Engineering a minibinder against an ImmA/IrrE family metallo-endopeptidase

The target is an ImmA/IrrE family metallo-endopeptidase from Bacillales, shown here as a sequence that may be a single domain: MGWIKEKVEGLYKKYNTRNPFTIAKKMNIQVFFWDLPTEIRGFYQYEKRNRFIFINNNLSYEDQLTVCAHELGHAILHTQINTSYMRTNTFLSVNKIEREANRFAAELLIPDSSFEESNNIYEIASLHQVPVELVKLKCEKLF

The starting design is a minibinder of 64 residues: MRRRTRELLARLERELRDPDSPEEFQSAFSRGLDALLAAGSSESDLSRALRIAVRFAFRFFFDQ

Co-folded model of the target and the binder:
């Protein structure tokens, strides 16, 4: 997973932002908000050499931000693989492709410096407007 | 793929191919997704439905 962090830090150096909507725009990745069933948080499509991110319009801003970061992970790490992001997706129990997109979102939205200023995962989640489960994923370490 | 899911995907494709309007496209897409979810379709089968929708939307709404 270190290689995903390096990808994210490269994006930050290049675009001077961690905002996935801004990064998508700068990379000519099209973002659409569609009315989707509650079960589908968003999805990523590669079609005719275009990269498309679709976000469920009915989600809160916090969830839309997380979905955008997740789908941006697919656009960058899994460019030609069409994917969907289900409501039942847990950050720890999905296949490799989805785990990598979740790791990308965690690395993008939660800088390492967040943990130098707080040990409270709920404070960190509130600060970055992300689900606490994403903060837990960022903290998770392999032994 | 289960027979029920295959039938729902075929119906969705037929309904999205030549919608009378953008509103009919959206309605057919929403109904098709709801039906696939109710049938317990796999994530892979749902991804097929999403691809079908984007392909027809691409022709219909994005690239004229």
């Amino acid at each position: 997973m270190g290689w995903i962090k390096e990808k994210v830090e490269g994006l930050y150096k290049k675009y001077n932002t961690r905002n996935p909507f801004t990064i998508a725009k700068k990379m000519n990745i099209q973002v659409f908000f569609w009315d989707l069933p509650t079960e589908i948080r968003g999805f990523y499509q590669y079609e005719k050499r275009n990269r498309f991110i679709f976000i469920n319009n009915n989600l809160s801003y916090e969830d839309q931000l997380t979905v955008c970061a997740h789908e941006l992970g697919h656009a960058i790490l899994h460019t030609q693989i069409n994917t969907s992001y289900m409501r039942t997706n847990t950050f720890l129990s999905v296949n490799k492709i989805e785990r990598e997109a979740n790791r990308f979102a965690a690395e993008l939205l939660i800088p390492d410096s967040s943990f130098e200023e707080s040990n409270n995962i709920y404070e960190i989640a509130s600060l970055h407007q992300v689900p606490v489960e994403l903060v837990k994923l960022k903290c998770e370490k392999l032994f | 793929m289960r027979r029920r899911t295959r039938e729902l995907l075929a119906r969705l494709e037929r309904e999205l191919r030549d919608p009378d309007s953008p509103e009919e496209f959206q309605s057919a897409f929403s109904r098709g997704l709801d039906a696939l979810l109710a049938a317990g379709s796999s994530e892979s089968d749902l991804s097929r439905a999403l691809r079908i929708a984007v392909r027809f939307a691409f022709r219909f709404f994005f690239d004229q």

The site spans several strands of the target, which present the aromatic residues F32, W34, F43, F52 and F54 alongside Q45, E47, N50, S84 and M86. Adjoining target loops add D35, L36, P37, E39, I40 and K48.

All structures and binding outcomes here are computational predictions, and none comes from an assay. Each variant is built on the template, the best design so far, and compared with it. The first template is the starting design, which cannot be placed reliably on the target.

1. With F to K at position 29, L to G at 33 and D to E at 34, the variant looks like a step backward in predicted binding. Neither it nor the template has a dependable pose, so contacts cannot explain the difference. All three replacements lie in helix 2, where glycine and the loss of hydrophobic side chains could weaken the fold. The template stays.

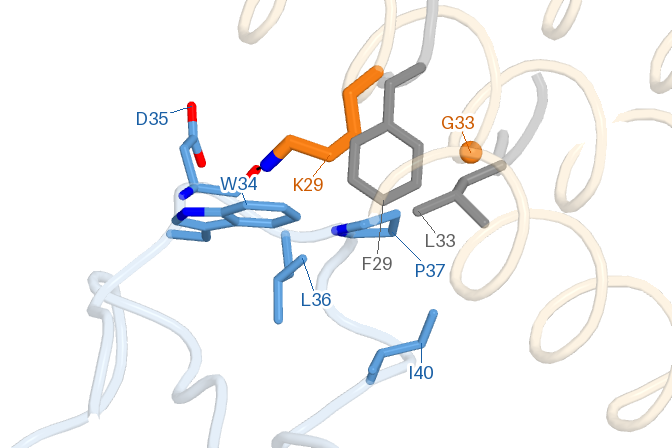
F to K at 29 and L to G at 33, with old side chains gray, new ones orange, and target W34, D35, L36, P37 and I40 blue. Each close-up shows one of several predicted models, with close polar atoms joined by dashes; the text counts only contacts that most of the models share.

2. Computationally, the binder carrying E to D at position 24 and L to Q at 50 binds more favorably than the template. A defined pose emerges, in which Q50 of helix 3 rests against target F43 and hydrogen-bonds to target S84. D24, in helix 2, makes no lasting contact. The glutamine amide offers a bond that leucine cannot, making it the likelier contributor, although neither replacement is tested alone. This variant becomes the template.

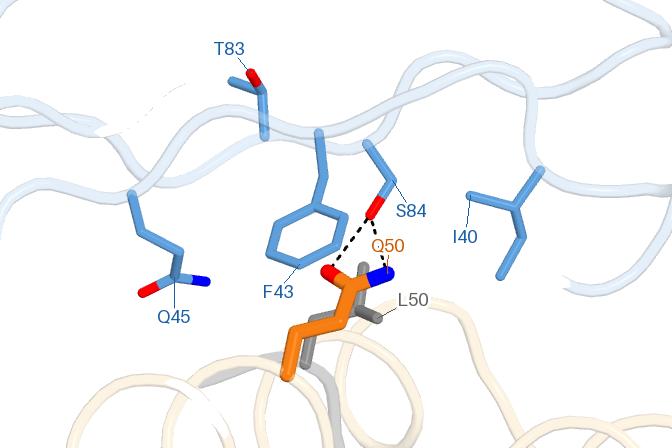
L to Q at 50, with target I40, F43, Q45, T83 and S84.

3. Incorporating Q to E at position 26 and L to F at 37 is predicted to reduce affinity sharply. In helix 2 of the template, Q26 lies against target W34, and L37 against target P37 and E39. The variant has no reliable pose and is discarded. Either the new charge or the bulkier ring could be responsible.

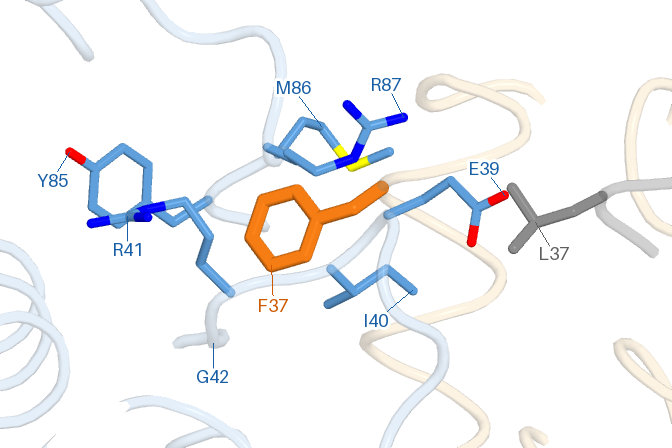
L to F at 37, with the variant laid onto the template's pose near target E39, I40 and M86.

4. The variant with L to N at position 33 looks like a large step backward in the prediction. L33 sits against target P37 and I40, and with asparagine the binder no longer settles into a clear position. A polar amide is probably a poor partner for these nonpolar side chains. Leucine stays.

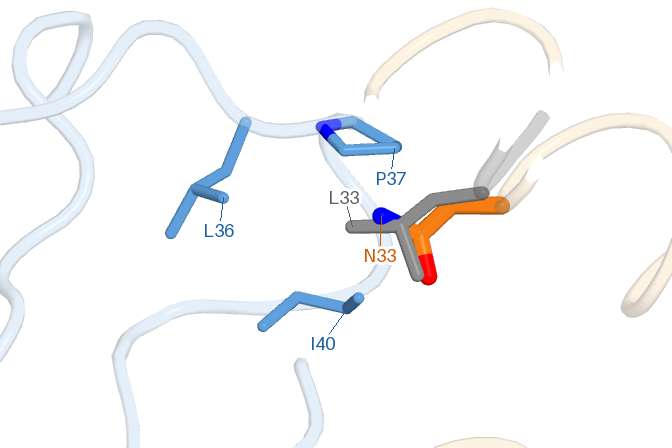
L to N at 33, with target L36, P37 and I40.

5. The binder carrying L to F at position 37, A to L at 57 and F to A at 58 is computed to bind far less favorably than the template. Beforehand, L37 meets target P37 and E39, while in helix 3 A57 meets target W34 and F58 meets target K48 and F52. Afterward, the pose is uncertain. Removing the F58 ring plausibly costs packing, but F37 also appears in variant 3 and may share the blame. None of the replacements is kept.

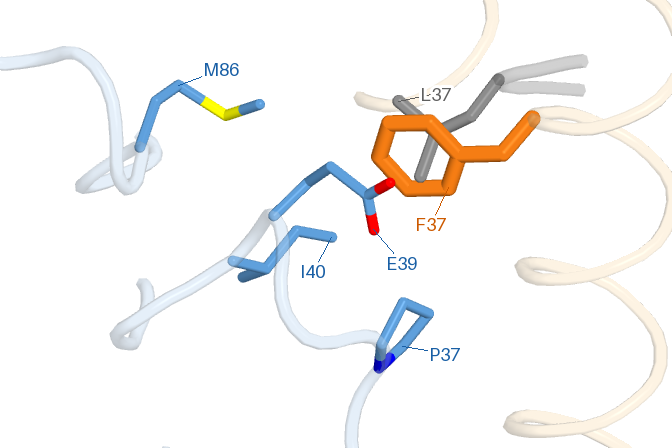
L to F at 37, with target P37, E39, I40 and M86.

6. Incorporating S to K at position 30 is predicted to boost affinity greatly. The short serine in helix 2 only grazes target D35, L36 and P37, whereas lysine packs along them. Its longer chain probably fills the space beside this loop, and its charge may suit the acidic target D35, although no salt bridge is modelled. The gain comes even though A57 loses its packing against target W34. K30 enters the template.

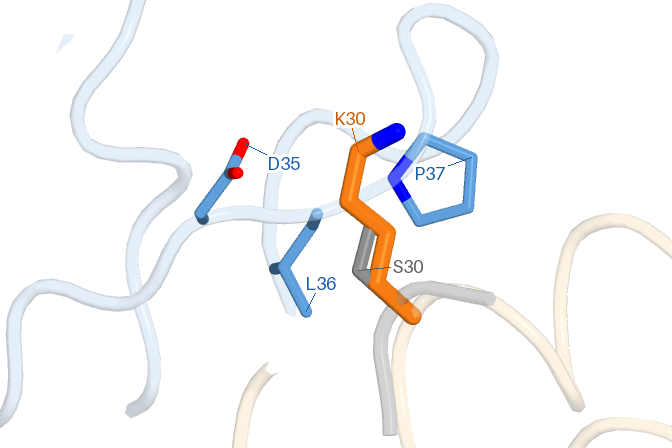
S to K at 30, with target D35, L36 and P37.

7. The variant with Q to E at position 26 looks like a major setback for predicted binding. Q26 leans on target W34, and exchanging its amide for a carboxylate leaves no trustworthy pose. The two side chains are similar in shape, so charge is the likely difficulty in this template, perhaps because target D35 is nearby. The template is unchanged.

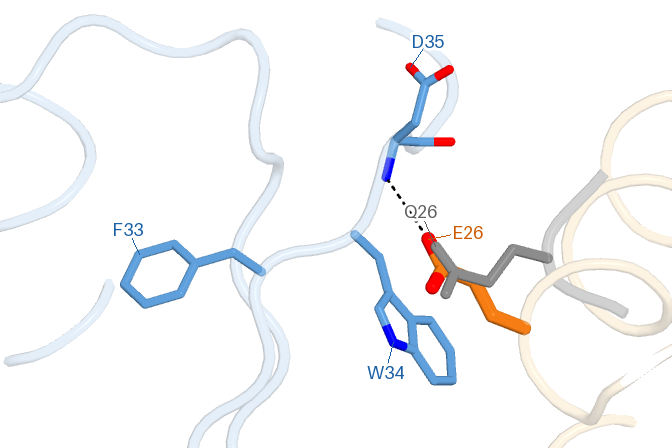
Q to E at 26, with target F33, W34 and D35.

8. Computationally, the binder carrying L to I at position 33 and F to M at 62 binds much less favorably than the template. I33 still meets target P37 and I40. M62, in the loop after helix 3, retains target F32 and F52 and adds target Q30. Elsewhere, K30 gains a salt bridge to target D35 and A57 regains target W34, but L37 loses target P37 and F58 loses target E47. These mixed changes do not readily explain so large a drop, and the variant is set aside.

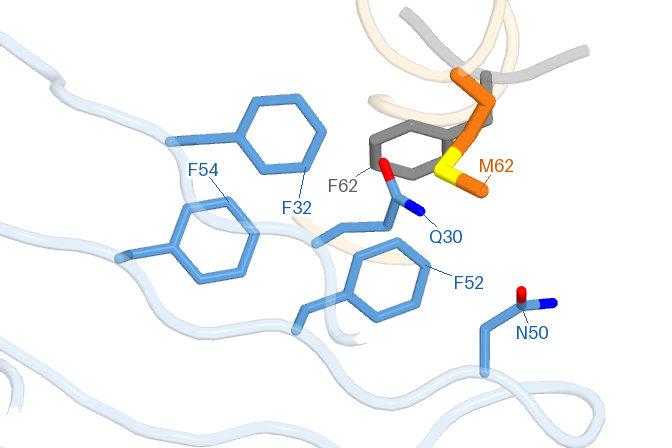
F to M at 62, with target Q30, F32, N50, F52 and F54.

9. Incorporating R to P at position 4, F to V at 25 and F to L at 29 is expected to raise affinity. Position 4, in helix 1, has no stable target contact before or after. V25 only brushes target W34, where F25 packed, and L29 keeps target W34 and F43 while giving up target L36. Q26 gains a hydrogen bond to the backbone of target D35, E43 reaches target M86 and F61 reaches target F52, although F62 leaves target F32. Smaller side chains may let helix 2 seat better, but the effects cannot be separated. All three replacements carry forward.

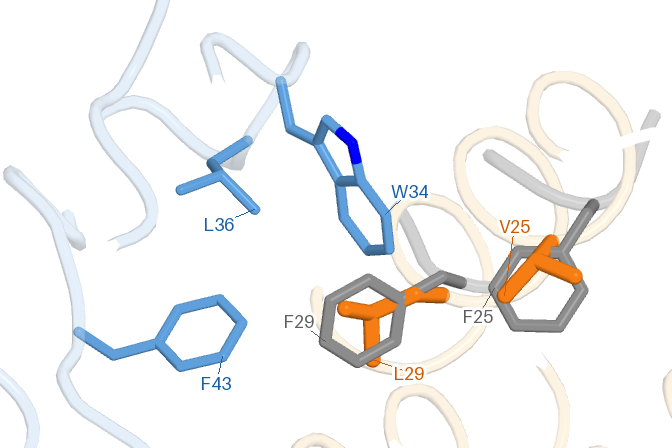
F to L at 29 and F to V at 25, with target W34, L36 and F43.

10. With L to W at position 29, L to V at 37 and F to K at 62, the variant looks far worse in the prediction. The template places L29 against target W34 and F43, L37 against target P37 and E39, and F62 against target N50 and F52. The variant cannot be positioned with confidence. Tryptophan may crowd its site, valine may fall short, and lysine removes an aromatic contact. The template stands.

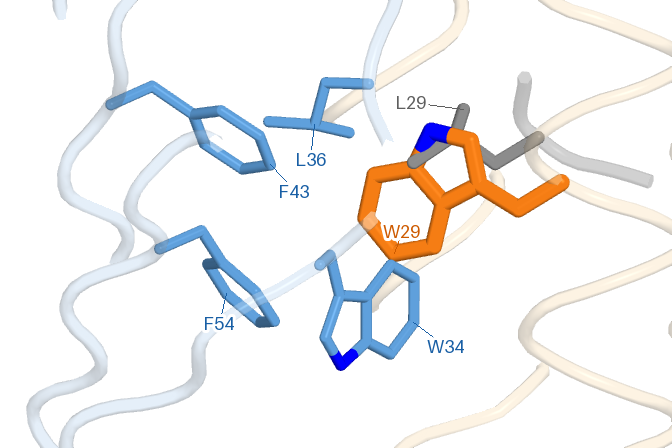
L to W at 29, with target W34, L36, F43 and F54.

11. The binder carrying S to G at position 47 and A to L at 57 is computed to bind comparably to the template. In helix 3, S47 skims target Q45 and N82, and glycine skims only the former. A57 hardly reaches target W34, whereas L57 packs against target F32, W34 and F54. However, F61 loses target F32, W34 and F52, suggesting that the two binder residues compete for one aromatic surface. Neither replacement is adopted.

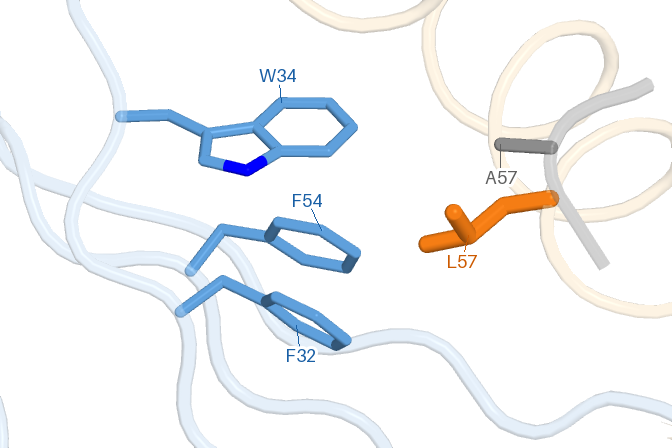
A to L at 57, with target F32, W34 and F54.

12. Incorporating L to K at position 29 is predicted to reduce affinity severely. Leucine lies against the rings of target W34 and F43, and with lysine no dependable pose remains. The likely cause is the cost of burying a charge at this hydrophobic contact. L29 is retained.

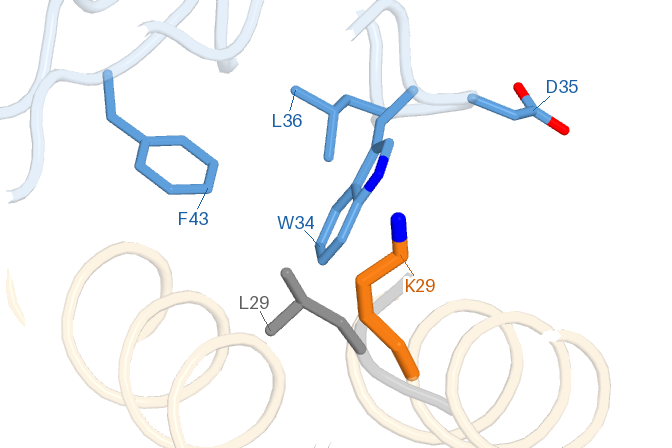
L to K at 29, with target W34, D35, L36 and F43.

13. The variant with L to I at position 33, Q to R at 50 and R to Q at 55 looks like a large step backward in modelled binding. I33 and R50 preserve their predecessors' contacts, while position 55 in helix 3 trades a salt bridge with target E47 for a hydrogen bond. L29, L37 and E43 lose target F43, P37 and M86, respectively, and D34 approaches the like charge of target E39. These changes may outweigh a new salt bridge between K30 and target D35. I33, shared with variant 8, is a suspect but is never isolated. The template stays.

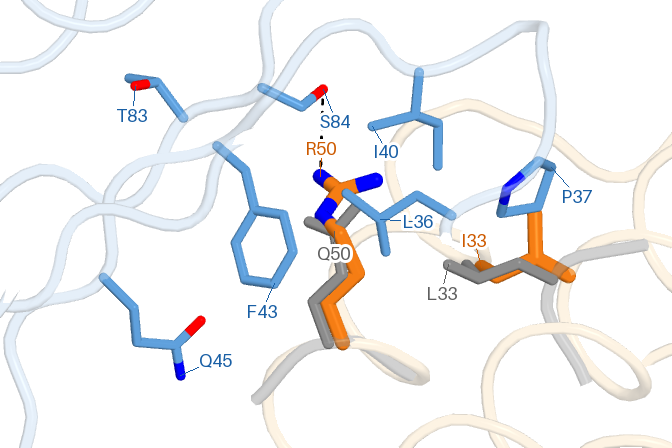
Q to R at 50 and L to I at 33, with target P37, I40, F43 and S84.

14. Computationally, the binder carrying L to R at position 29 and F to Y at 62 binds far less favorably than the template. R29 keeps target W34 but loses target F43, and position 62 moves from target N50 and F52 to target E47 and K48. A53 and A57 gain target W34, yet Q26, L33 and E43 lose target W34, I40 and M86, respectively, and D34 again nears target E39. The binder appears to shift at the expense of helix 2, and the variant is dropped.

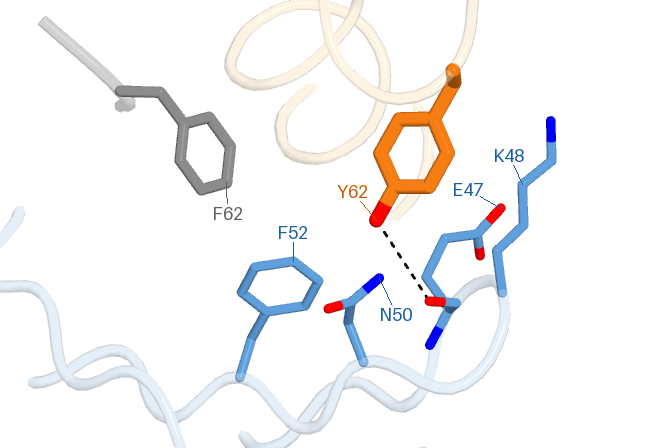
F to Y at 62, with the old binder laid onto the new pose near target E47, K48, N50 and F52.

15. Incorporating L to F at position 33 and D to N at 34 is expected to lower affinity greatly. F33 adds target L36 to the existing contacts with target P37 and I40, and position 34 stays against target P37. K30 gains a salt bridge to target D35 and A57 gains target W34, but L29, K30 and E43 lose target F43, L36 and M86, respectively. The larger ring may displace its neighbors, though N34 could also contribute. Neither is kept.

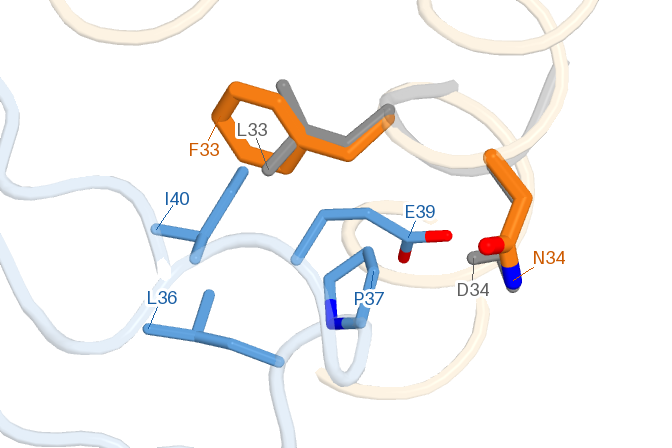
L to F at 33 and D to N at 34, with target L36, P37, E39 and I40.

16. With P to A at position 19, Q to E at 26 and R to H at 55, the variant looks like an improvement in predicted binding. Loop position 19 makes no persistent contact in either form. E26 preserves the packing against target W34 and the bond to the backbone of target D35. H55 hydrogen-bonds to target E47 in place of arginine's salt bridge and packing, and V25 now rests on target W34. The contacts do not clearly explain the gain. The contrast with variants 3 and 7 suggests that tolerance of E26 depends on the surrounding sequence. All three replacements are kept.

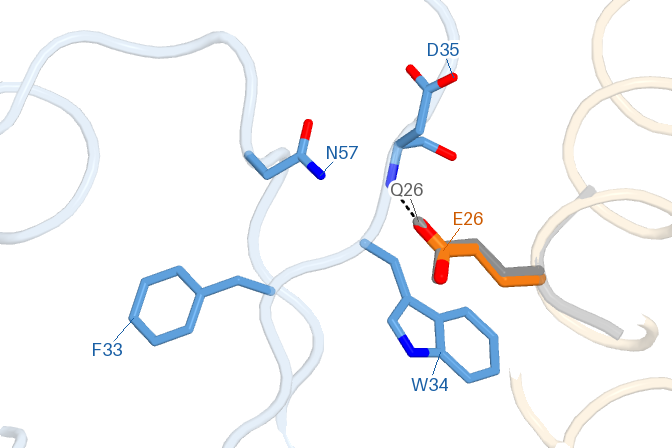
Q to E at 26, with target F33, W34, D35 and N57.

Variant 16 is the best design overall, with a confidently modelled interface and far better predicted binding than the start: MRRPTRELLARLERELRDADSPEDVESALKRGLDALLAAGSSESDLSRAQRIAVHFAFRFFFDQ

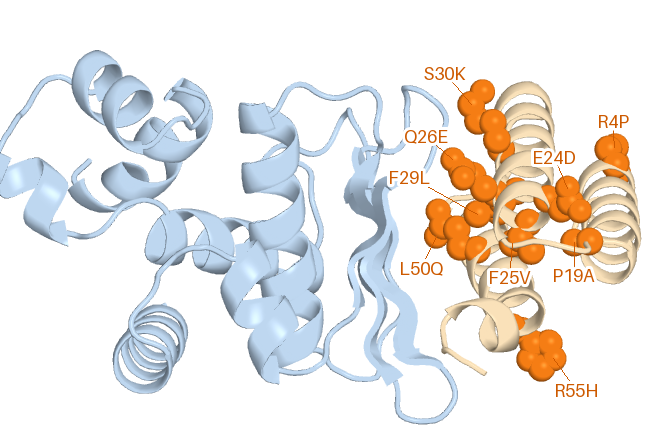
The final complex, with the target pale blue, the binder pale orange and side chains that differ from the start as orange spheres.

The predictions favor a binder that engages this target through two helices. In helix 2, they favor medium-sized nonpolar side chains: L29 against target W34 and F43, L33 against target P37 and I40, and L37 against target P37 and E39. Lysine at 30, lying along the target loop from D35 to P37, gives the clearest individual gain. V25 and position 26 cover target W34, with the latter also bonding to the target backbone. Glutamine serves at 26, and glutamate does so only in some sequence contexts.

In helix 3, the favored design pairs polar Q50 and H55 with target S84 and E47, and sets E43 and L46 against target M86. Nonpolar V54, F58 and F61, with F62 just beyond the helix, cover the aromatic strand surface around target F52. The predictions disfavor positive charge at 29 and a polar amide at 33. Less certainly, because these replacements come only in combinations, they also disfavor isoleucine or phenylalanine at 33, phenylalanine or valine at 37, and the loss of phenylalanine at 58 or 62.